# Fitting a nanobody to a multi-ubiquitin domain-containing protein

Let's begin with the surface our nanobody covers on its target, a multi-ubiquitin domain-containing protein from an unclassified Nocardioides. A short helix carries two acidic side chains, a glutamine and an isoleucine. It is flanked by a strand bearing a tryptophan and a loop containing proline, glycine and valine.

Here is the target: MTATATEKHTDDNDNNGNKGHPTKTFTLIINTRKTDWNKEQISYEDLVQIRFPGKVLDETEEVTIAYTRGPKENREGSLTAGRSVYVKNQMTFDVYLTIRS

And here is the starting nanobody: QVQLQESGGGVVGPGGSLRLACAFSGRIDNILVIAWFRQTPGEERDFVAAIRLDDDSTSYGDFVEGRFTITRDNAKNTVNLQMNFLKPEDTADYYCAAIRRIGPGRLKKYWGQGTQVTVSS

This is the structural model for those sequences.
């Protein structure tokens, strides 16, 4: 059963205006920039990669994530490594890097 | 472990184009991002471009200024970097990197060996 026929429909180069294929998306605000997101949750690690693409933190680095305007399950708070939060349209994240020296 | 193999580097004149490819294999589950970096002589390593594997969204370093395009070939586990309008300042070693989640709160970056791009008249 090797069928990958149901996986994501490729490169999207082209959505021929296909009508009834709704995908839920959210607009998140991350450090004042709008970002489209197509999942109901977002992880600490996702946010690190969105803000600092390609980065992996070393022992001198820490990323702090605060969020506001979330859904009732998590309206505001801090997001820590290994954890995720539910998203809602216009939810706001502040992601910042601190370096210990 | 993830294995990355870059190809496509070479020598080209100013204004020319090159297409780099990064083939990734091995433990490729949980890779979040494939990215390109470059290291120029006397400079720190610079972020060039990245693509997120779950939704194909892309981001670029500011110096790219619309000249490069990162894309993914879903059928071959390959990410390509089309580089147009190359300038001498683009001369560097170009590295592919994979960012993989290896546990709660833990990411690991895997590097390819790099491919040299030289832009000279």
């Amino acid at each position: 059963m090797t069928a990958t026929a149901t996986e994501k429909h490729t490169d999207d180069n082209d959505n021929n205006g296909n009508k009834g294929h709704p995908t839920k998306t959210f607009t998140l605000i991350i450090n004042t920039r709008k970002t489209d997101w197509n999942k109901e949750q977002i992880s600490y690690e996702d946010l690190v990669q969105i803000r600092f693409p390609g980065k992996v933190l070393d022992e001198t680095e820490e990323v702090t994530i605060a969020y506001t305007r979330g859904p009732k399950e998590n309206r505001e708070g801090s997001l820590t490594a290994g954890r995720s939060v539910y998203v809602k349209n216009q939810m706001t994240f502040d992601v910042y890097l601190t370096i210990r020296s | 472990q993830v294995q990355l193999q870059e190809s496509g580097g070479g020598v080209v004149g100013p204004g020319g184009s090159l297409r780099l490819a990064c083939a990734f294999s091995g433990r490729i589950d949980n890779i979040l991002v494939i990215a390109w970096f470059r290291q120029t002589p006397g400079e720190e390593r610079d972020f060039v471009a990245a693509i997120r594997l779950d939704d194909d969204s892309t981001s670029y370093g500011d110096f790219v200024e619309g000249r490069f395009t990162i894309t993914r070939d879903n059928a071959k586990n390959t990410v390509n970097l089309q580089m147009n309008f190359l300038k001498p300042e683009d001369t560097a070693d170009y590295y592919c990197a994979a960012i993989r989640r290896i546990g709660p709160g833990r990411l690991k970056k895997y590097w390819g060996q790099g491919t040299q791009v030289t832009v000279s008249s």

Numbering runs sequentially along each chain, with no antibody scheme. All the structures and binding effects you will meet are computed rather than measured. Each design makes swaps in the template, our best nanobody so far.

## 1. R52L/D55S

We start in CDR2, where R52 rests against target W37 and D55 grazes target N38. This design ranks better and becomes the template.

L52 now touches target W37 and D46, while S55 meets W37 and makes a backbone hydrogen bond with N38. Binder L32 and S57 also gain contacts, though D54 loses its salt bridge to target K39. Closer packing around the tryptophan probably outweighs that loss.

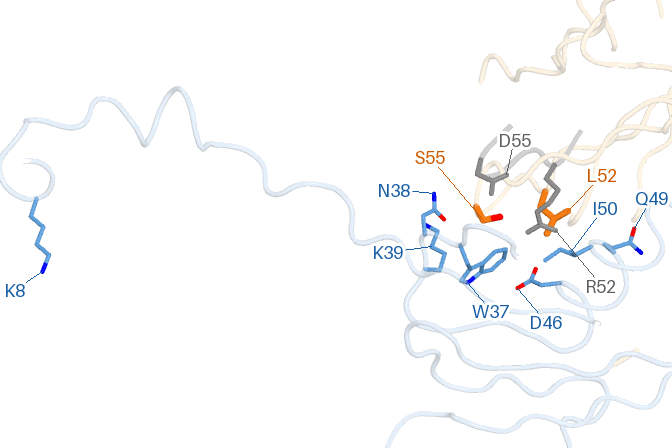
R52L/D55S near target W37, N38 and D46, with old side chains gray, new ones orange and target residues blue. Here and below, any dashes link polar atoms that lie close in one sampled model; the description keeps to bonds found in a majority of the models.

## 2. R101K/K109T

In CDR3, R101 brushes target S43 and D46, and K109 lies against target V56 while hydrogen-bonding to the backbone of G54. Predicted binding is far weaker.

The nanobody cannot be placed reliably. Threonine may be too short to replace lysine's bond, but we cannot separate the swaps.

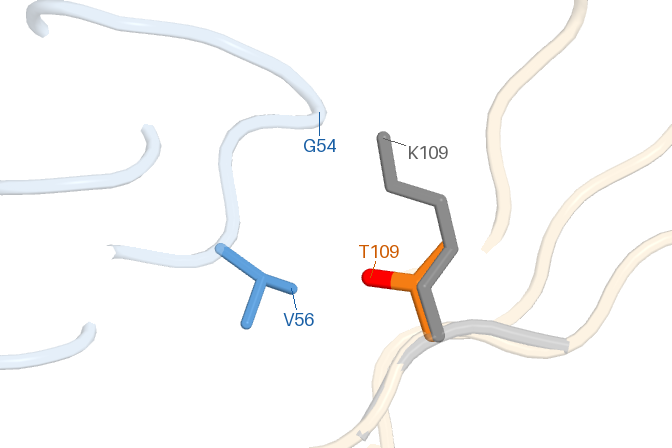
K109T laid onto the template's pose, beside target G54 and V56.

## 3. L52T/S57N

Both L52 and S57 touch target W37, and L52 also reaches target D46. The design ranks far worse.

We get no trustworthy complex to inspect. Plausibly, the smaller, more polar threonine covers the tryptophan less well than leucine.

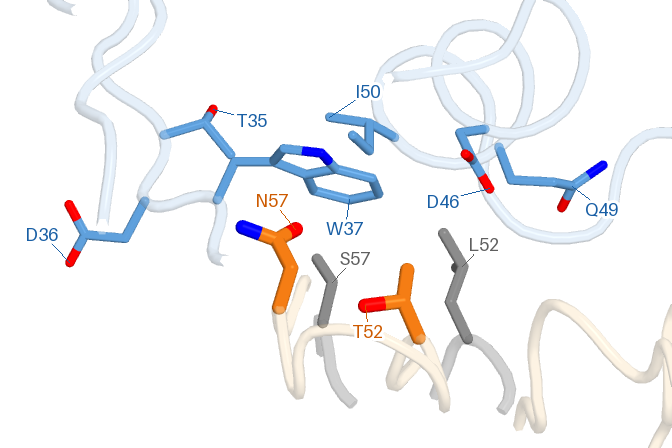
L52T/S57N with target T35, W37, D46 and I50.

## 4. D54W/K108M

D54 has a backbone hydrogen bond with target K39, and K108 just reaches target V56. Computed binding goes down.

W54 keeps that bond and adds packing against target W37 and K39, while M108 remains peripheral. The contacts don't explain the decline.

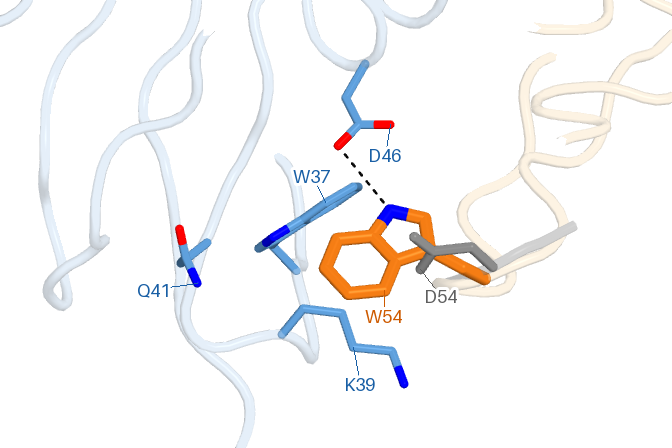
D54W beside target W37, K39 and D46.

## 5. I99T/L107R

I99 sits against target G54 and V56, and L107 against target E45 and V56. The pair is computed to be strongly unfavorable.

No dependable binding arrangement emerges. Position 99 is one suspect, since threonine offers the target loop less hydrocarbon than isoleucine does.

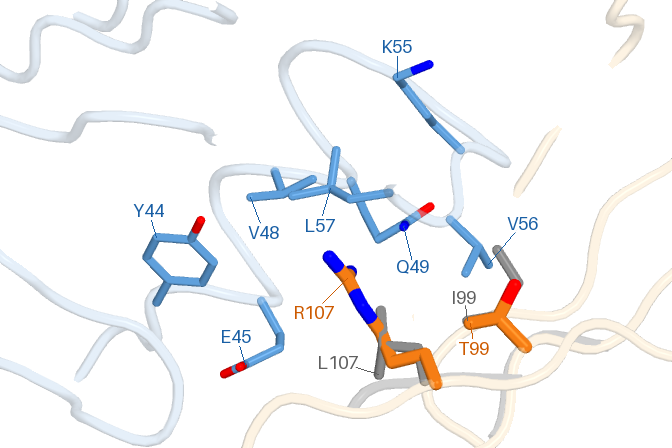
I99T/L107R overlaid on the template's pose, near target E45, Q49 and V56.

## 6. L52M/S55L

L52 contacts target W37 and D46, while S55 touches W37 and has its backbone bond with target N38. This design ranks worse.

M52 shifts to target I50, and L55 keeps W37 but loses the bond. Binder L32 and S57 lose their packing, although the D54 salt bridge returns. The loop's overall fit seems to matter more than that charge pair.

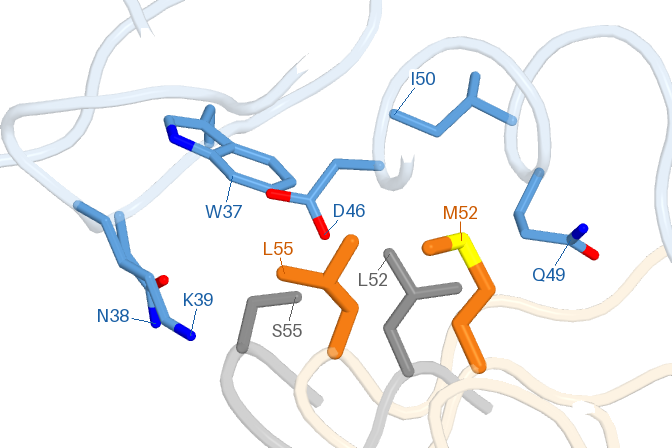
L52M/S55L among target W37, N38 and I50.

## 7. V33T/R101H

V33, in CDR1, leans on target Q49, while R101 skims target S43 and D46. Computed binding goes up, and we carry both swaps forward.

T33 hydrogen-bonds to target Q49, which binder L52 now also touches, and H101 settles against target E45. Threonine is about valine's size but offers the glutamine a hydroxyl. That may help, though either swap could be responsible.

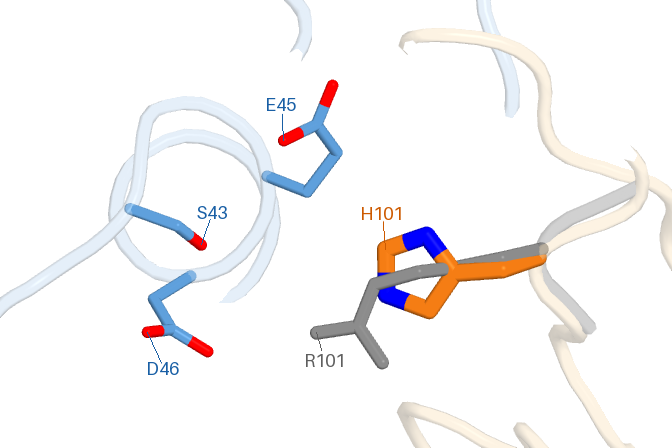
R101H beside target S43, E45 and D46.

## 8. D54S/K108F

In this template, D54 only grazes target K39, as K108 does target V56. Predicted binding is much weaker.

Yet S54 makes a backbone hydrogen bond with target K39, F108 stays marginal, and binder L52, I99 and P104 gain contacts. Nothing in those contacts accounts for the drop.

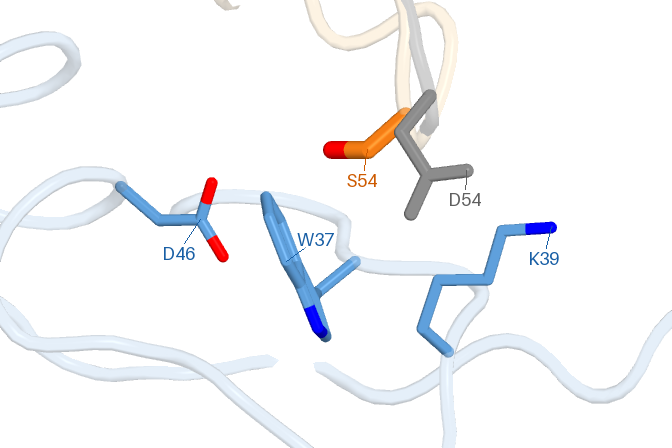
D54S near target W37, K39 and D46.

## 9. S55N/I99Y

S55 engages target W37 and N38, while I99 covers target G54 and V56. Computed binding goes down sharply.

The nanobody's placement is now uncertain. Tyrosine may be too bulky against the target loop, and asparagine may disturb CDR2.

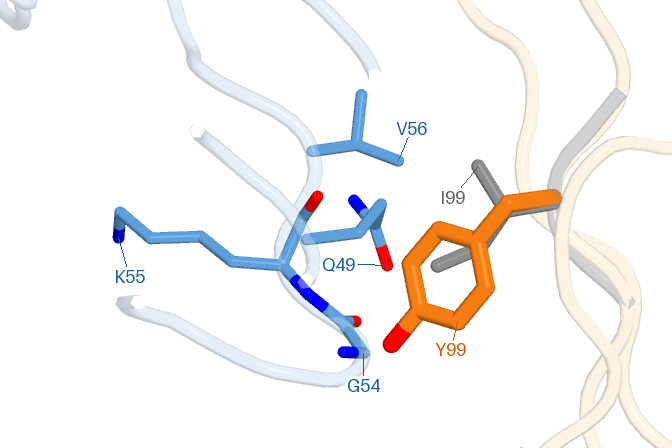
I99Y superimposed on the template's pose, by target Q49, G54 and V56.

## 10. L52R/I99L

L52 spans target W37, D46 and Q49, and I99 again lies on target G54 and V56. The result ranks far worse.

There is no reliable pose. The starting design has an interface despite R52, so perhaps even the change in branching at 99 is costly.

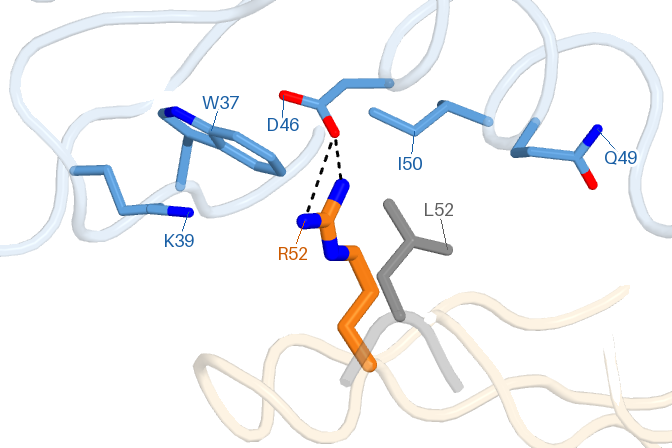
L52R among target W37, D46 and Q49.

## 11. S55D/H101R

These swaps restore two starting residues, where S55 meets target W37 and N38 and H101 touches target E45. Together they are computed to be very unfavorable.

R101 forms a salt bridge with target E45, but D55 lacks the backbone bond to N38, and binder L52 leaves target D46. Again, a salt bridge appears not to compensate for a disturbed CDR2.

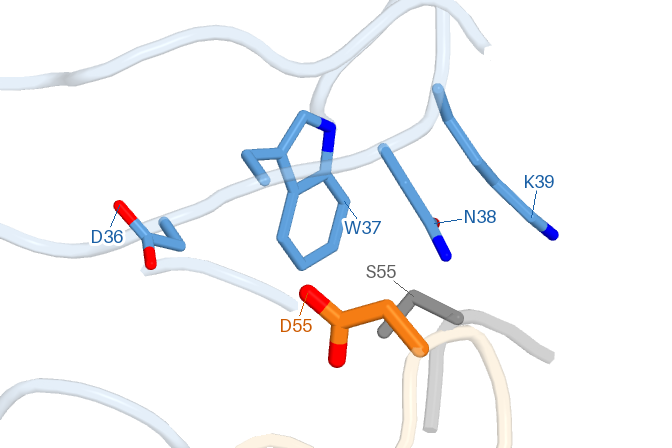
S55D next to target W37, N38 and K39.

## 12. S57Y/H101V

S57 rests on target W37, and H101 on target E45. Predicted binding is stronger, so this becomes our template.

Y57 stretches across target T35, W37 and I50, whereas V101 hardly reaches E45. Binder P104 picks up target A81, and G105 gains a backbone hydrogen bond with target E45 as L107 leaves it. The broad aromatic ring, bridging strand and helix, is a likely contributor, though it is never tested alone.

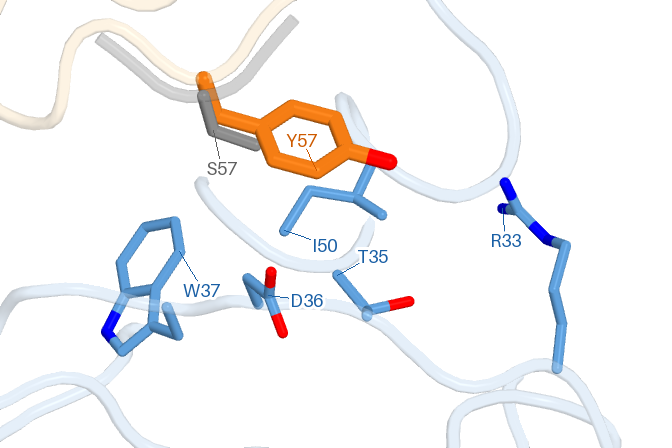
S57Y with target T35, W37 and I50.

## 13. D54S/L107D

Here D54 has a backbone bond with target K39, and L107 touches target V56. Computed binding is essentially unchanged, and we keep the template.

S54 hydrogen-bonds to target D46, and D107 still meets V56. Binder T33 and L52 gain packing, while Y57 loses target W37 and G105 loses its bond. These changes may simply cancel.

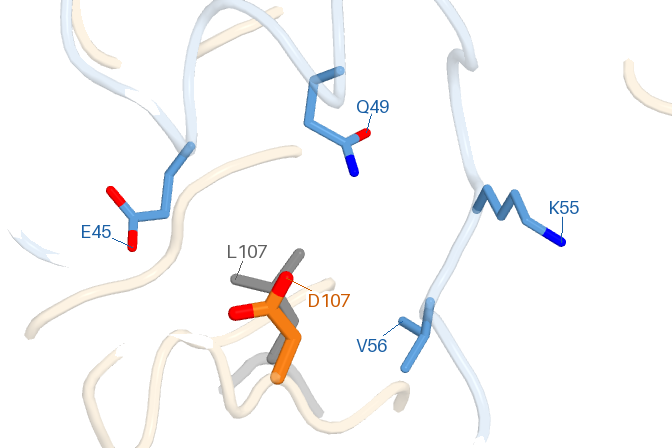
L107D near target E45, Q49 and V56.

## 14. A50P/Y57N

In CDR2, A50 lightly touches target P53, and Y57 covers target T35, W37 and I50. The design ranks worse.

P50 presses against target P53. N57 retains target W37 and I50 and hydrogen-bonds to the backbone of D36, but loses T35. That bond may be a poor trade for the ring, or proline may strain the nanobody.

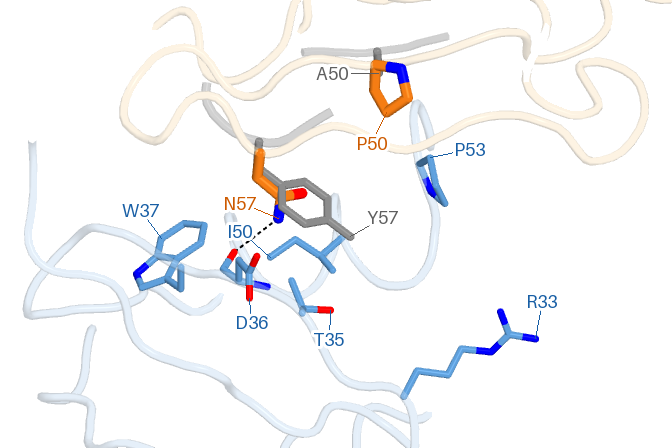
A50P/Y57N alongside target T35, D36, W37 and P53.

## 15. L52N/Y57N

L52 and Y57 share target W37, the leucine also reaching D46 and Q49, the tyrosine T35 and I50. Predicted binding is far weaker.

Both asparagines still touch target W37, and N52 hydrogen-bonds to D46, but they give up Q49 and T35. Despite gains elsewhere, small amides seem to cover this patch poorly.

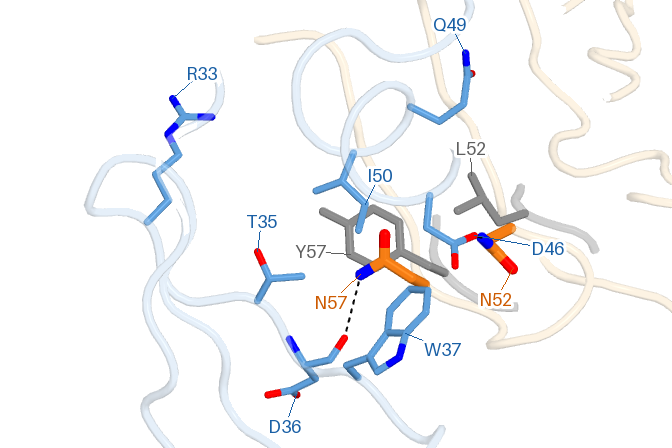
L52N/Y57N around target T35, W37, D46 and I50.

## 16. Y57L/I99Y

Y57 lies across target T35, W37 and I50, and I99 against target Q49, G54 and V56. Computed binding goes down steeply.

No convincing complex is found. As in design 9, crowding by Y99 is plausible, and losing the ring at 57 may add to it.

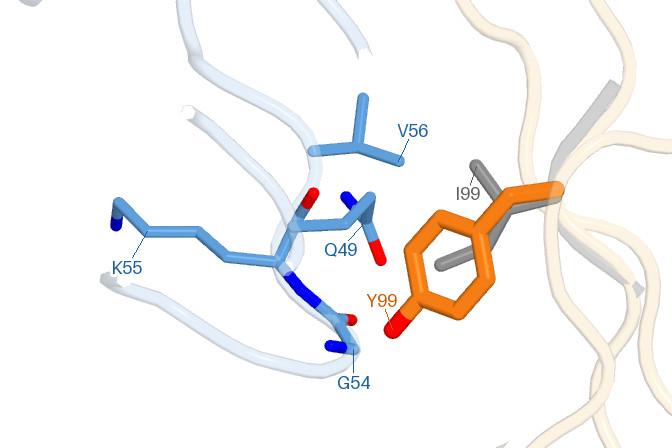
I99Y placed on the template's pose, near target Q49, G54 and V56.

## What this target wants from a binder

Our best is design 12, which carries V33T/R52L/D55S/S57Y/R101V relative to the start. It ranks far better than the starting nanobody, and its interface is predicted with confidence.

Its sequence is: QVQLQESGGGVVGPGGSLRLACAFSGRIDNILTIAWFRQTPGEERDFVAAILLDSDYTSYGDFVEGRFTITRDNAKNTVNLQMNFLKPEDTADYYCAAIRVIGPGRLKKYWGQGTQVTVSS

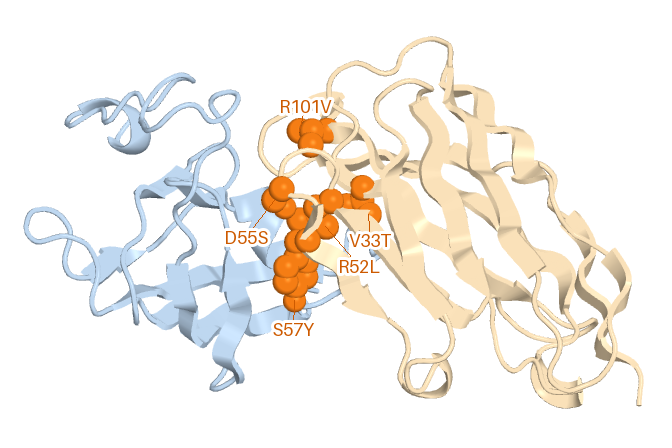
The final complex, with the target pale blue, the nanobody pale orange and side chains changed from the start as orange spheres.

Because the swaps come in pairs, each positional preference is an inference. Around target W37, the predictions favor leucine at binder position 52, a small serine at 55 and an aromatic tyrosine at 57. At target Q49 they favor a hydrogen-bonding threonine at 33, with binder L32 packed nearby.

Along the target loop from P53 to V56, they favor keeping binder I99 and probably K109, supported by the unchanged framework residues F37 and F47. Every design that replaces I99 loses a reliable pose. Binder positions 101 and 107 look more tolerant, accepting histidine or valine, and leucine or aspartate, respectively.

The predictions argue against reshaping position 99, enlarging 55, or putting small polar residues at 52 and 57. They also argue against giving up a close fit around the target's tryptophan for an extra salt bridge or hydrogen bond.